# Fitting a nanobody to a DNA transformation protein from Oryzomicrobium

How do you grip a surface where oily side chains sit right beside polar and charged ones? That was the problem posed by this site, a patch of strands and loops on a DNA transformation protein from Oryzomicrobium. Burying hydrocarbon releases water, but any polar group buried along with it needs a new partner.

Our target, possibly a single domain of the protein: MPDDDLTWLLDRLAPLGRVSARRMFGSRGLYCDGVFFAIYSDGQLYLKADDGNRDDFTRLGLTPLTFQAPSGRVQVLPYYPLPDEAADDDGALWRWCRSAIAAGLRRGRPTPGQRGRHRTATADPT

Our starting nanobody: DVQLQESGGGLVQAGGSLRLSCAASGSISFILAMGWWRQAPGKEREFVARIRFDGSINLADSVKGRFTISIDSAENTLALQMNRLKPEDTAVYYCFADWDRKYWGQGTQVTVSS

The two are predicted to dock like this:
């Protein structure tokens, strides 16, 4: 059932480029030409946002993907639900997904000295 | 709740390989990251590898080029492929997951003999 819905979505996204999904426990990550741009979870598509496109989502009253631990801790991810206008309008779907792909491309750009760093054993006590 | 079960540990000669697995069970709709930490006798727990929900990977410098972290595409399991093992890799390896809180497995022993 969920794979059928995702397959149909991937078919609708084909004009964007080489679109694929990879499993990530309980969800799927979507890539276009190798660029991670969206999360598909529980039948919902969540689009990557950054400072460059966040206002487009918040103007529509959309709130970012969150989940809450029993302890009250809230984790907020910079991913917003696909706007309703895209449900039956492929042009809107592609426009919103291109916005997310652009956010993914901006994140992938290296900054001097930052992207080559790795966490060390001394830096992560979790 | 999420429960983690490691497997694949054991005894191996230096230069050998092992593949660790971590199966997550429970109601799992989303996980931020999964990975591995290890603890050798008399030492503090140290980070080994992490894969985030967006596919980004971090490896400790001490294992780069030798260890690979992945999600098994056929199963909902985390894997750690450990190649060219050294006696200094001997430790208990703990799977972890970030979801609504941090979850830890009970650990699996890896022993690398010289």
């Amino acid at each position: 059932m969920p794979d059928d819905d995702l397959t149909w979505l991937l078919d609708r996204l084909a004009p964007l480029g080489r679109v694929s999904a990879r499993r990530m426990f309980g969800s799927r990550g979507l890539y276009c030409d190798g660029v991670f741009f969206a999360i598909y979870s529980d039948g919902q598509l969540y689009l990557k946002a950054d400072d460059g496109n966040r206002d487009d989502f918040t103007r529509l009253g959309l709130t970012p993907l969150t989940f809450q631990a029993p302890s009250g801790r809230v984790q907020v991810l910079p991913y917003y639900p696909l706007p309703d206008e895209a449900a039956d309008d492929d042009g809107a779907l592609w426009r919103w997904c291109r916005s997310a792909i652009a956010a993914g491309l901006r994140r992938g750009r290296p900054t001097p000295g930052q992207r080559g760093r790795h966490r060390t054993a001394t830096a992560d006590p979790t | 709740d999420v429960q983690l079960q490691e497997s694949g540990g054991g005894l191996v000669q230096a230069g050998g390989s092992l593949r660790l697995s971590c199966a997550a069970s429970g109601s799992i709709s989303f996980i931020l990251a999964m990975g591995w930490w290890r603890q050798a006798p008399g030492k503090e727990r140290e980070f080994v590898a992490r894969i985030r929900f967006d596919g980004s990977i971090n490896l400790a410098d001490s294992v780069k080029g030798r260890f690979t972290i992945s999600i098994d595409s056929a199963e909902n399991t985390l894997a750690l492929q450990m190649n060219r093992l050294k006696p200094e890799d001997t430790a208990v390896y703990y799977c972890f997951a970030d979801w609504d809180r941090k979850y830890w497995g009970q650990g699996t022993q890896v022993t690398v003999s010289s």

Every structure and binding effect here was computed, and none was measured. Residues are numbered sequentially along each chain, without an antibody numbering scheme. Each trial mutated the nanobody and was compared with the current lead, at first the starting design, which the modelling could not place reliably on the target.

## 1. L32F

We began with L32F in CDR1, which was predicted to be damaging. An aromatic ring replaced a branched chain, but neither version settled on the target, so there were no contacts to explain the result.

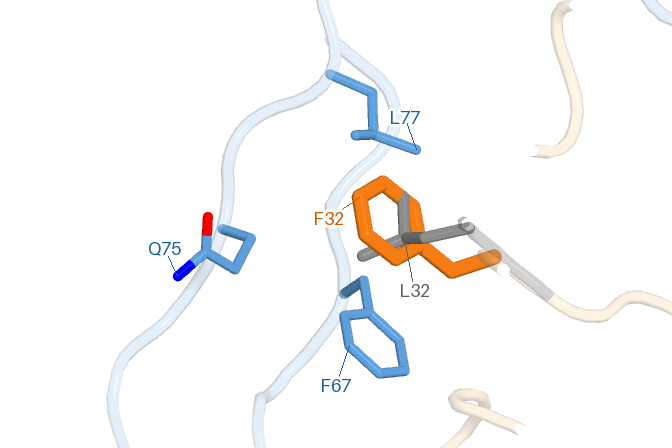
L32F near target F67, Q75 and L77, with the old side chain gray, the new one orange and target residues blue. The close-ups each come from a single predicted structure, whose polar contacts are dashed; the description keeps to bonds found in a majority of the models.

## 2. I31N/F53Y/D54T

Next came I31N/F53Y/D54T, spanning CDR1 and CDR2, and it was predicted to be damaging. The set added an amide and hydroxyls and removed a charge. Placement stayed uncertain, leaving the cause open.

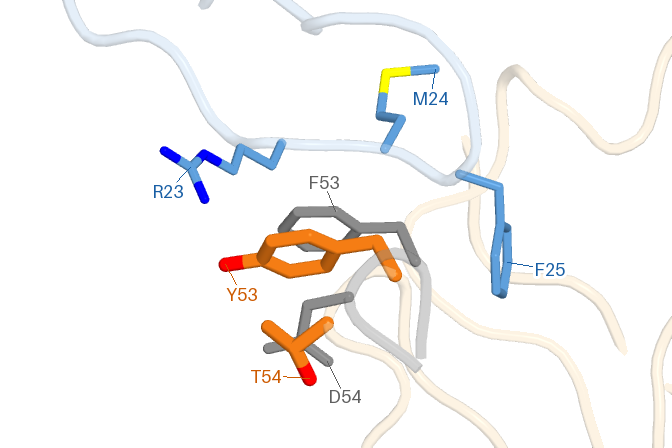
F53Y/D54T near target R23, M24 and F25, with the old binder overlaid on the new pose.

## 3. F30Y

For F30Y, the prediction was damaging. This CDR1 ring gained only a hydroxyl, which is costly to bury without a partner, but we had no dependable structure to check that idea. The starting design remained the current lead.

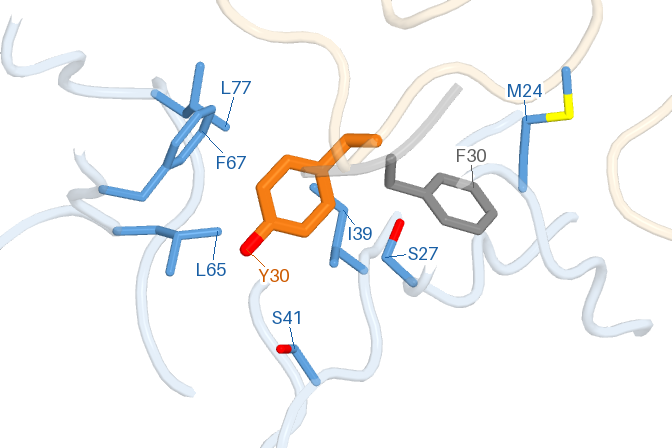
F30Y near target S41, L65, F67 and L77, with the old binder overlaid on the new pose.

## 4. S29K/I31V/F53M

S29K/I31V/F53M was predicted to be strongly advantageous, and a defined interface emerged. In CDR1, K29 lay against target G26, hydrogen-bonded to target S41 and formed a salt bridge with target D42, while V31 met target F25. In CDR2, M53 nestled among target M24, F25, L77 and Y79.

A long cation suits those polar partners, and a flexible thioether can adapt to a hydrophobic patch. We could not divide the credit, and all three mutations entered the current lead.

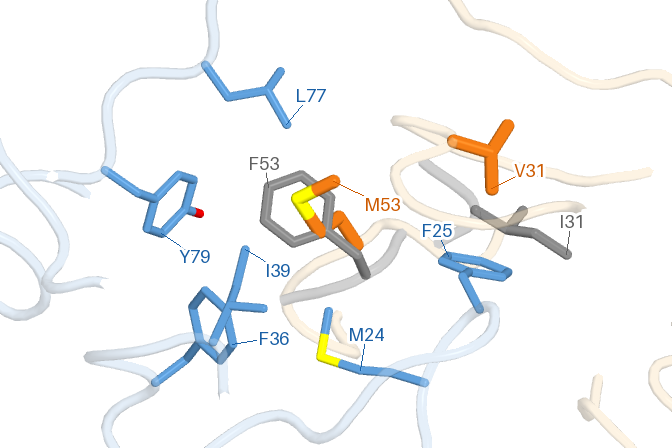
I31V/F53M with target M24, F25, L77 and Y79.

## 5. K29A/M53F

The pair K29A/M53F was predicted to be severely damaging. Alanine gave up the lysine's contacts, leaving a main-chain hydrogen bond to target F25. F53 kept target L77 and Y79 and reached I39, but lost M24 and F25. Binder D100 also gained contact with target R73. The missing salt bridge, the stiffer ring or both may have been responsible.

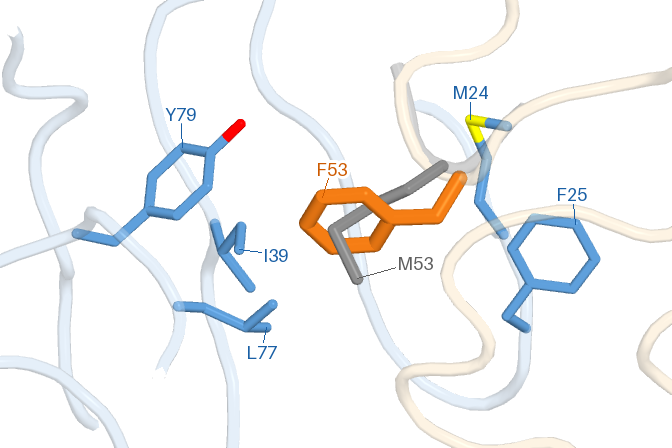
M53F with target M24, F25, I39, L77 and Y79.

## 6. Y103F

In CDR3, Y103F was predicted to be highly damaging. The tyrosine had rested on target P70 and hydrogen-bonded to the backbone of target S71. With just its hydroxyl removed, the nanobody no longer docked reliably, suggesting that this bond helped anchor it.

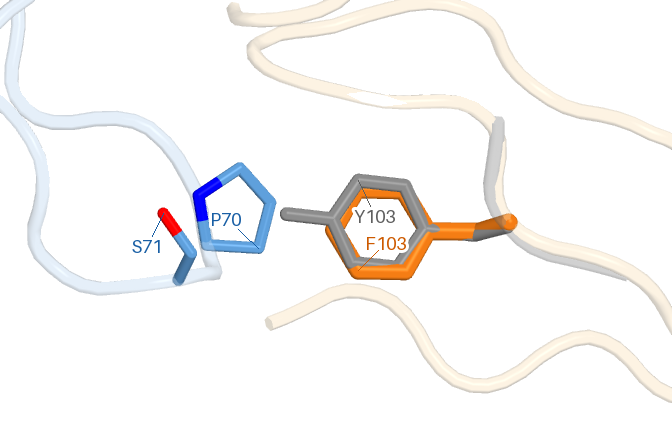
Y103F beside target P70 and S71, with the variant overlaid on the earlier pose.

## 7. V31I/R52Y

Together, V31I/R52Y were predicted to be very damaging. Position 31 still met target F25. In CDR2, R52 had sat near the like charge of target R107, whereas tyrosine only grazed target M24, F25 and R119. Binder R45, M53 and S73 gained contacts with target P125, I39 and R23, respectively. These changes did not explain the decline.

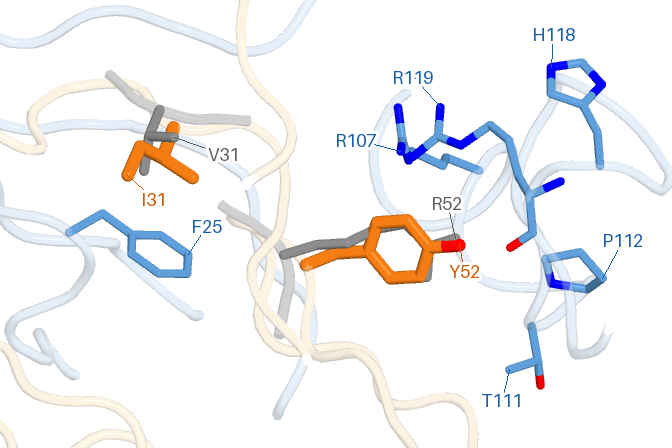
V31I/R52Y with target F25, R107 and R119.

## 8. R52T/N58L/D100W

R52T/N58L/D100W was likewise predicted to be severely damaging, and placement became uncertain. Threonine removed the charge near target R107, and N58 in CDR2 had no stable partner to lose. D100 in CDR3, however, had touched target A69 and hydrogen-bonded to target S71. A bulky indole there was a plausible culprit, though it was not tested alone.

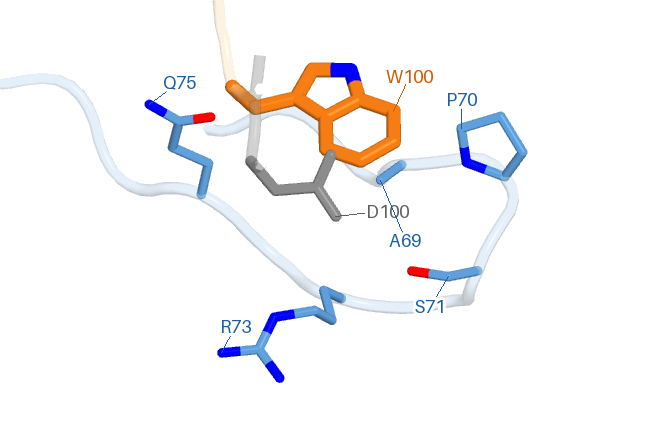
D100W with target A69, P70, S71, R73 and Q75.

## 9. L32K

L32K was predicted to be tolerated, with essentially no change. Leucine had brushed target L77, and lysine brushed target Q75. Such marginal contact probably left room for a flexible, charged chain. The mutation was not carried forward.

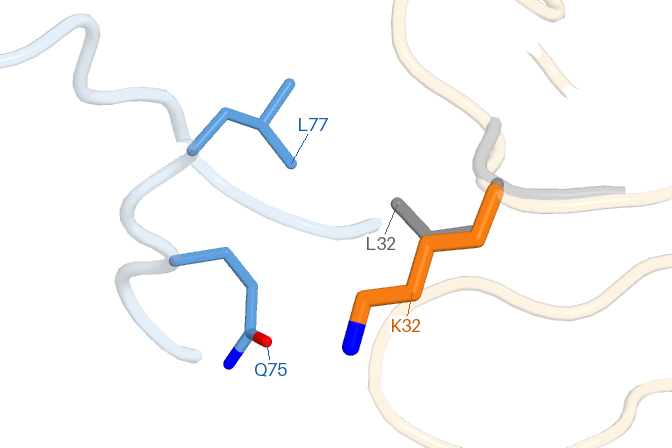
L32K beside target Q75 and L77.

## 10. Y103A

With Y103A, the prediction was strongly damaging. Alanine offered neither a ring for target P70 nor a hydroxyl for the target S71 backbone, and the binder lost its defined position. As with phenylalanine, the missing hydrogen bond was a likely factor.

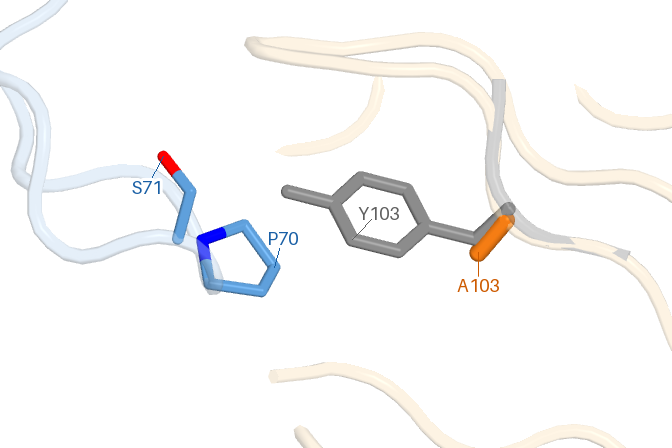
Y103A beside target P70 and S71, with the variant overlaid on the earlier pose.

## 11. I28L/R50V

I28L/R50V was predicted to be advantageous. In CDR1, leucine kept the contact with target F25. In CDR2, R50 gave up a salt bridge to target D124 and contact with T126, and valine met target A123 instead. Binder M53 also reached target I39.

Better hydrophobic fit may have outweighed a salt bridge to the target's presumably mobile tail. Both mutations joined the current lead, their separate contributions unknown.

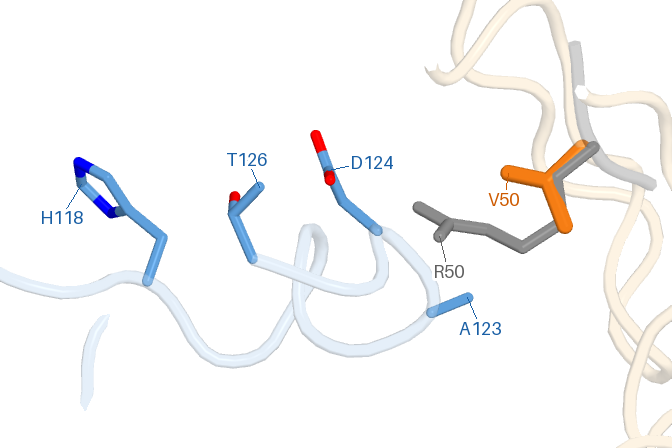
R50V with target A123, D124 and T126.

## 12. F30A/V31L

Back in CDR1, F30A/V31L was predicted to be highly damaging. F30 had fitted among target S41, L65, F67 and L77. Alanine retained only F67 and added a backbone hydrogen bond with target Q75, while L31 stayed on target F25.

The binder shifted: K29 met target F67 and M53 met target F25, but W99 left target F67. Losing the ring probably left a hollow, although the larger residue at 31 may also have mattered.

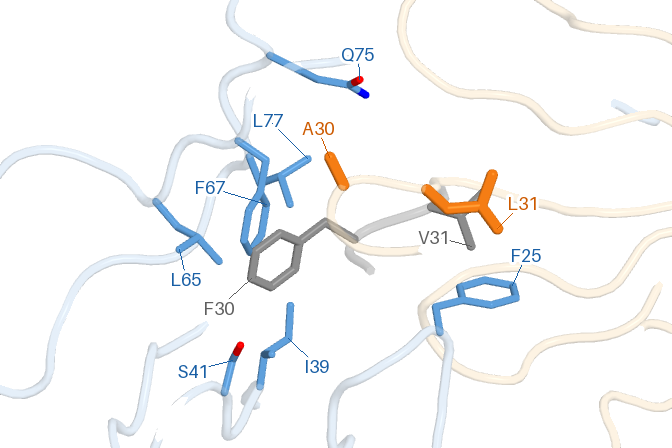
F30A/V31L with target F25, S41, L65, F67 and L77.

## 13. D54Y/Y103S

The combination D54Y/Y103S was predicted to be severely damaging. In CDR2, tyrosine kept contact with target F36 and added I39, but lost the backbone hydrogen bond with target Y31. S103 found no lasting partner, its hydroxyl presumably falling short of target S71.

As the complex rearranged, binder W99 met target A69, M53 left target I39, and D100 lost its backbone bond with target Q75. The earlier results at 103 suggested that serine alone could account for this.

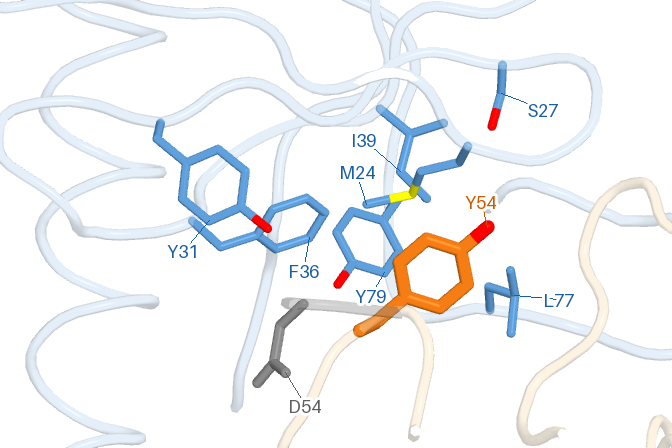
D54Y with target Y31, F36 and I39.

## 14. L32R/D100Y/R101F

L32R/D100Y/R101F was predicted to be very damaging, leaving no reliable placement. L32 had only skimmed target Q75 and L77, and R101 in CDR3 had faced the like charge of target R73. D100 had more to lose, with its contact to target A69 and hydrogen bonds to target S71 and Q75. An aromatic at 100 was again suspect, but again not isolated.

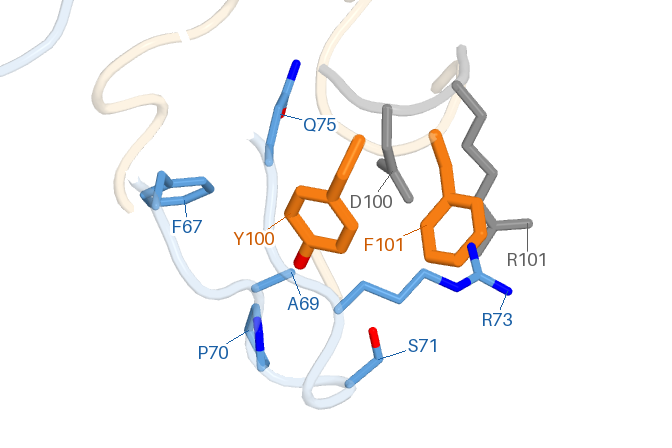
D100Y/R101F with target A69, S71, R73 and Q75.

## 15. W99F

Within CDR3, W99F was predicted to be advantageous. Like tryptophan, phenylalanine lay against target F67 and P70 and made a backbone hydrogen bond with target Q75. Binder framework residue S73 gained contact with target F25. The smaller ring may have let the nanobody seat better while preserving a hydrophobic face. This became the current lead.

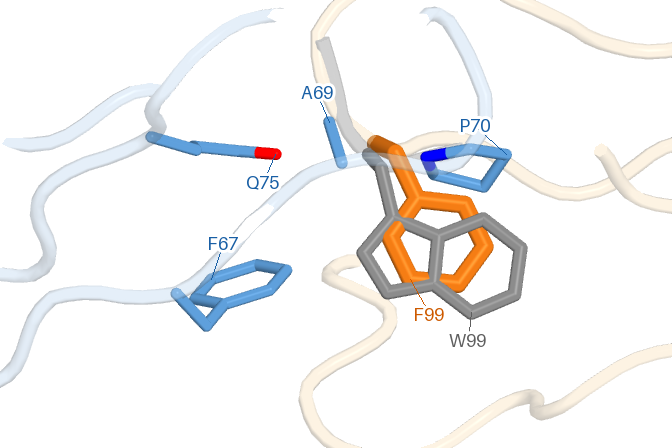
W99F with target F67, A69, P70 and Q75.

## 16. R52Y/F99H

For R52Y/F99H, the prediction was strongly damaging. R52 had hardly reached target D124, whereas tyrosine hydrogen-bonded to the backbone of target R119 and T120. H99 kept target F67 and P70 but lost the bond with Q75.

The binder moved, and although F30, D100 and W104 found new contacts, F47 left target P125, Y103 left target P70, and D100 lost its own bond with target Q75. Polar histidine may have suited this patch poorly, but R52Y had also appeared in a damaging pair before.

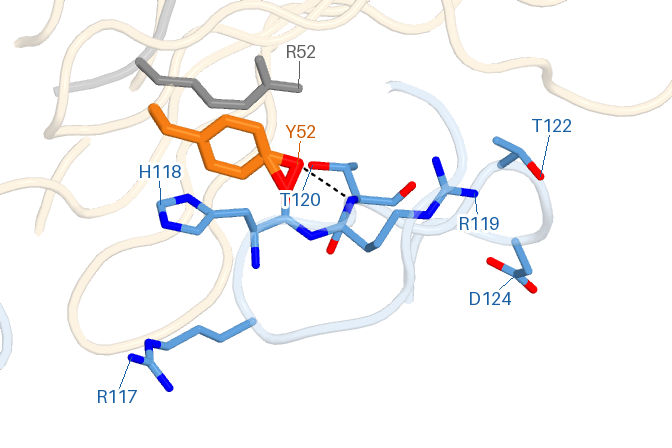
R52Y with target R119, T120 and D124.

## 17. M53Q

M53Q was predicted to be severely damaging. Methionine had sat among target I39, L77 and Y79, and with glutamine the docking became uncertain. The two are similar in length, so the likely problem was pressing a polar amide into a hydrophobic patch.

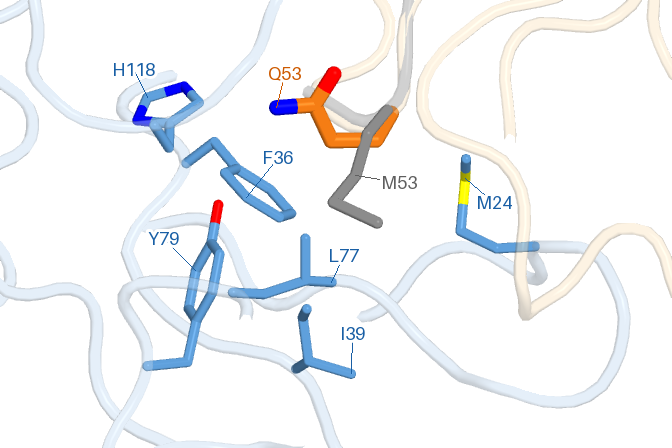
M53Q near target I39, L77 and Y79, with the variant overlaid on the earlier pose.

## 18. L28F

On its own, L28F was predicted to be highly damaging. The ring still met target F25, and binder K29, S73 and D100 made new contacts. But binder S73 left target F25, and F99 lost both target F67 and its bond with target Q75. Extra bulk in CDR1 apparently disturbed the fit as far away as CDR3.

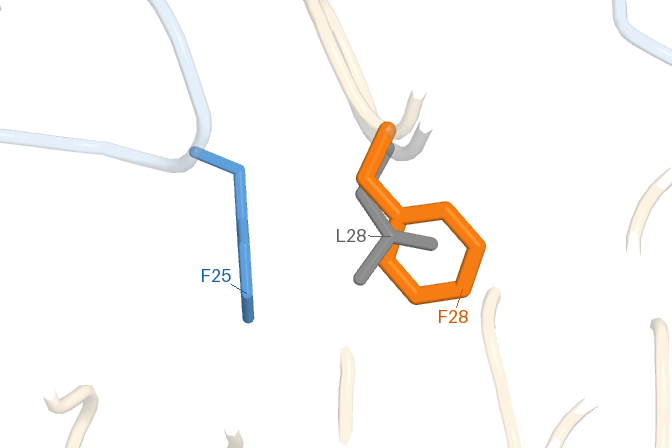
L28F beside target F25.

## 19. L28F/D98S/R101Y

L28F/D98S/R101Y was predicted to be very damaging. F28 stayed on target F25. In CDR3, D98 had lacked a stable partner and serine only grazed target T126, while Y101 pressed against target S71, which arginine had merely brushed.

The binder shifted and its K102 formed a salt bridge with target D124, but D1 lost a main-chain bond to target P70, and M53 left target I39 and Y79. The CDR3 mutations did not rescue L28F.

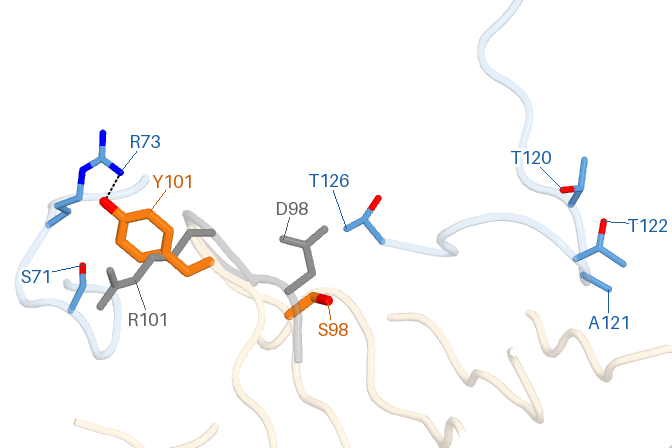
D98S/R101Y with target S71, R73 and T126.

## What this target wants from a binder

The best design came from trial 15 and carried I28L/S29K/I31V/R50V/F53M/W99F. It had a well-defined modelled interface and was predicted to be far better than the start.

Its sequence: DVQLQESGGGLVQAGGSLRLSCAASGSLKFVLAMGWWRQAPGKEREFVAVIRMDGSINLADSVKGRFTISIDSAENTLALQMNRLKPEDTAVYYCFADFDRKYWGQGTQVTVSS

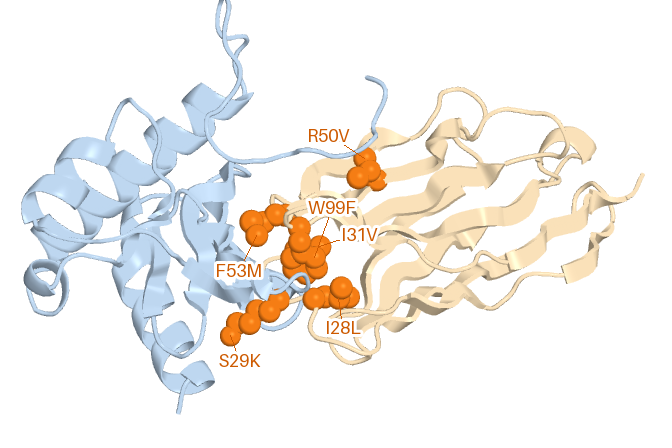
The final complex, with the target pale blue, the binder pale orange and side chains that differ from the start as orange spheres.

The predictions favored moderately sized hydrophobic side chains around target F25, notably binder L28 and V31, supported by M34, I71 and S73. They favored phenylalanine at 30 against target L65, F67 and L77, methionine at 53 against target I39, L77 and Y79, and phenylalanine at 99 against target F67 and P70.

Around those contacts, the favored design placed specific polar partners. Binder K29 paired with target S41 and D42, and D54 made a backbone bond with target Y31. D100 hydrogen-bonded to target S71 and Q75 and formed a salt bridge with target R73. Y103 supplied both a ring for target P70 and a hydroxyl for the target S71 backbone.

Single mutations argued most clearly against an aromatic at 28, a polar amide at 53 and loss of the tyrosine at 103. Combined mutations cast less certain doubt on alanine at 29 or 30, tyrosine at 52 and aromatics at 100. Overall, the predictions favored hydrophobic side chains sized to fit, with polar groups placed where the target could pair with them.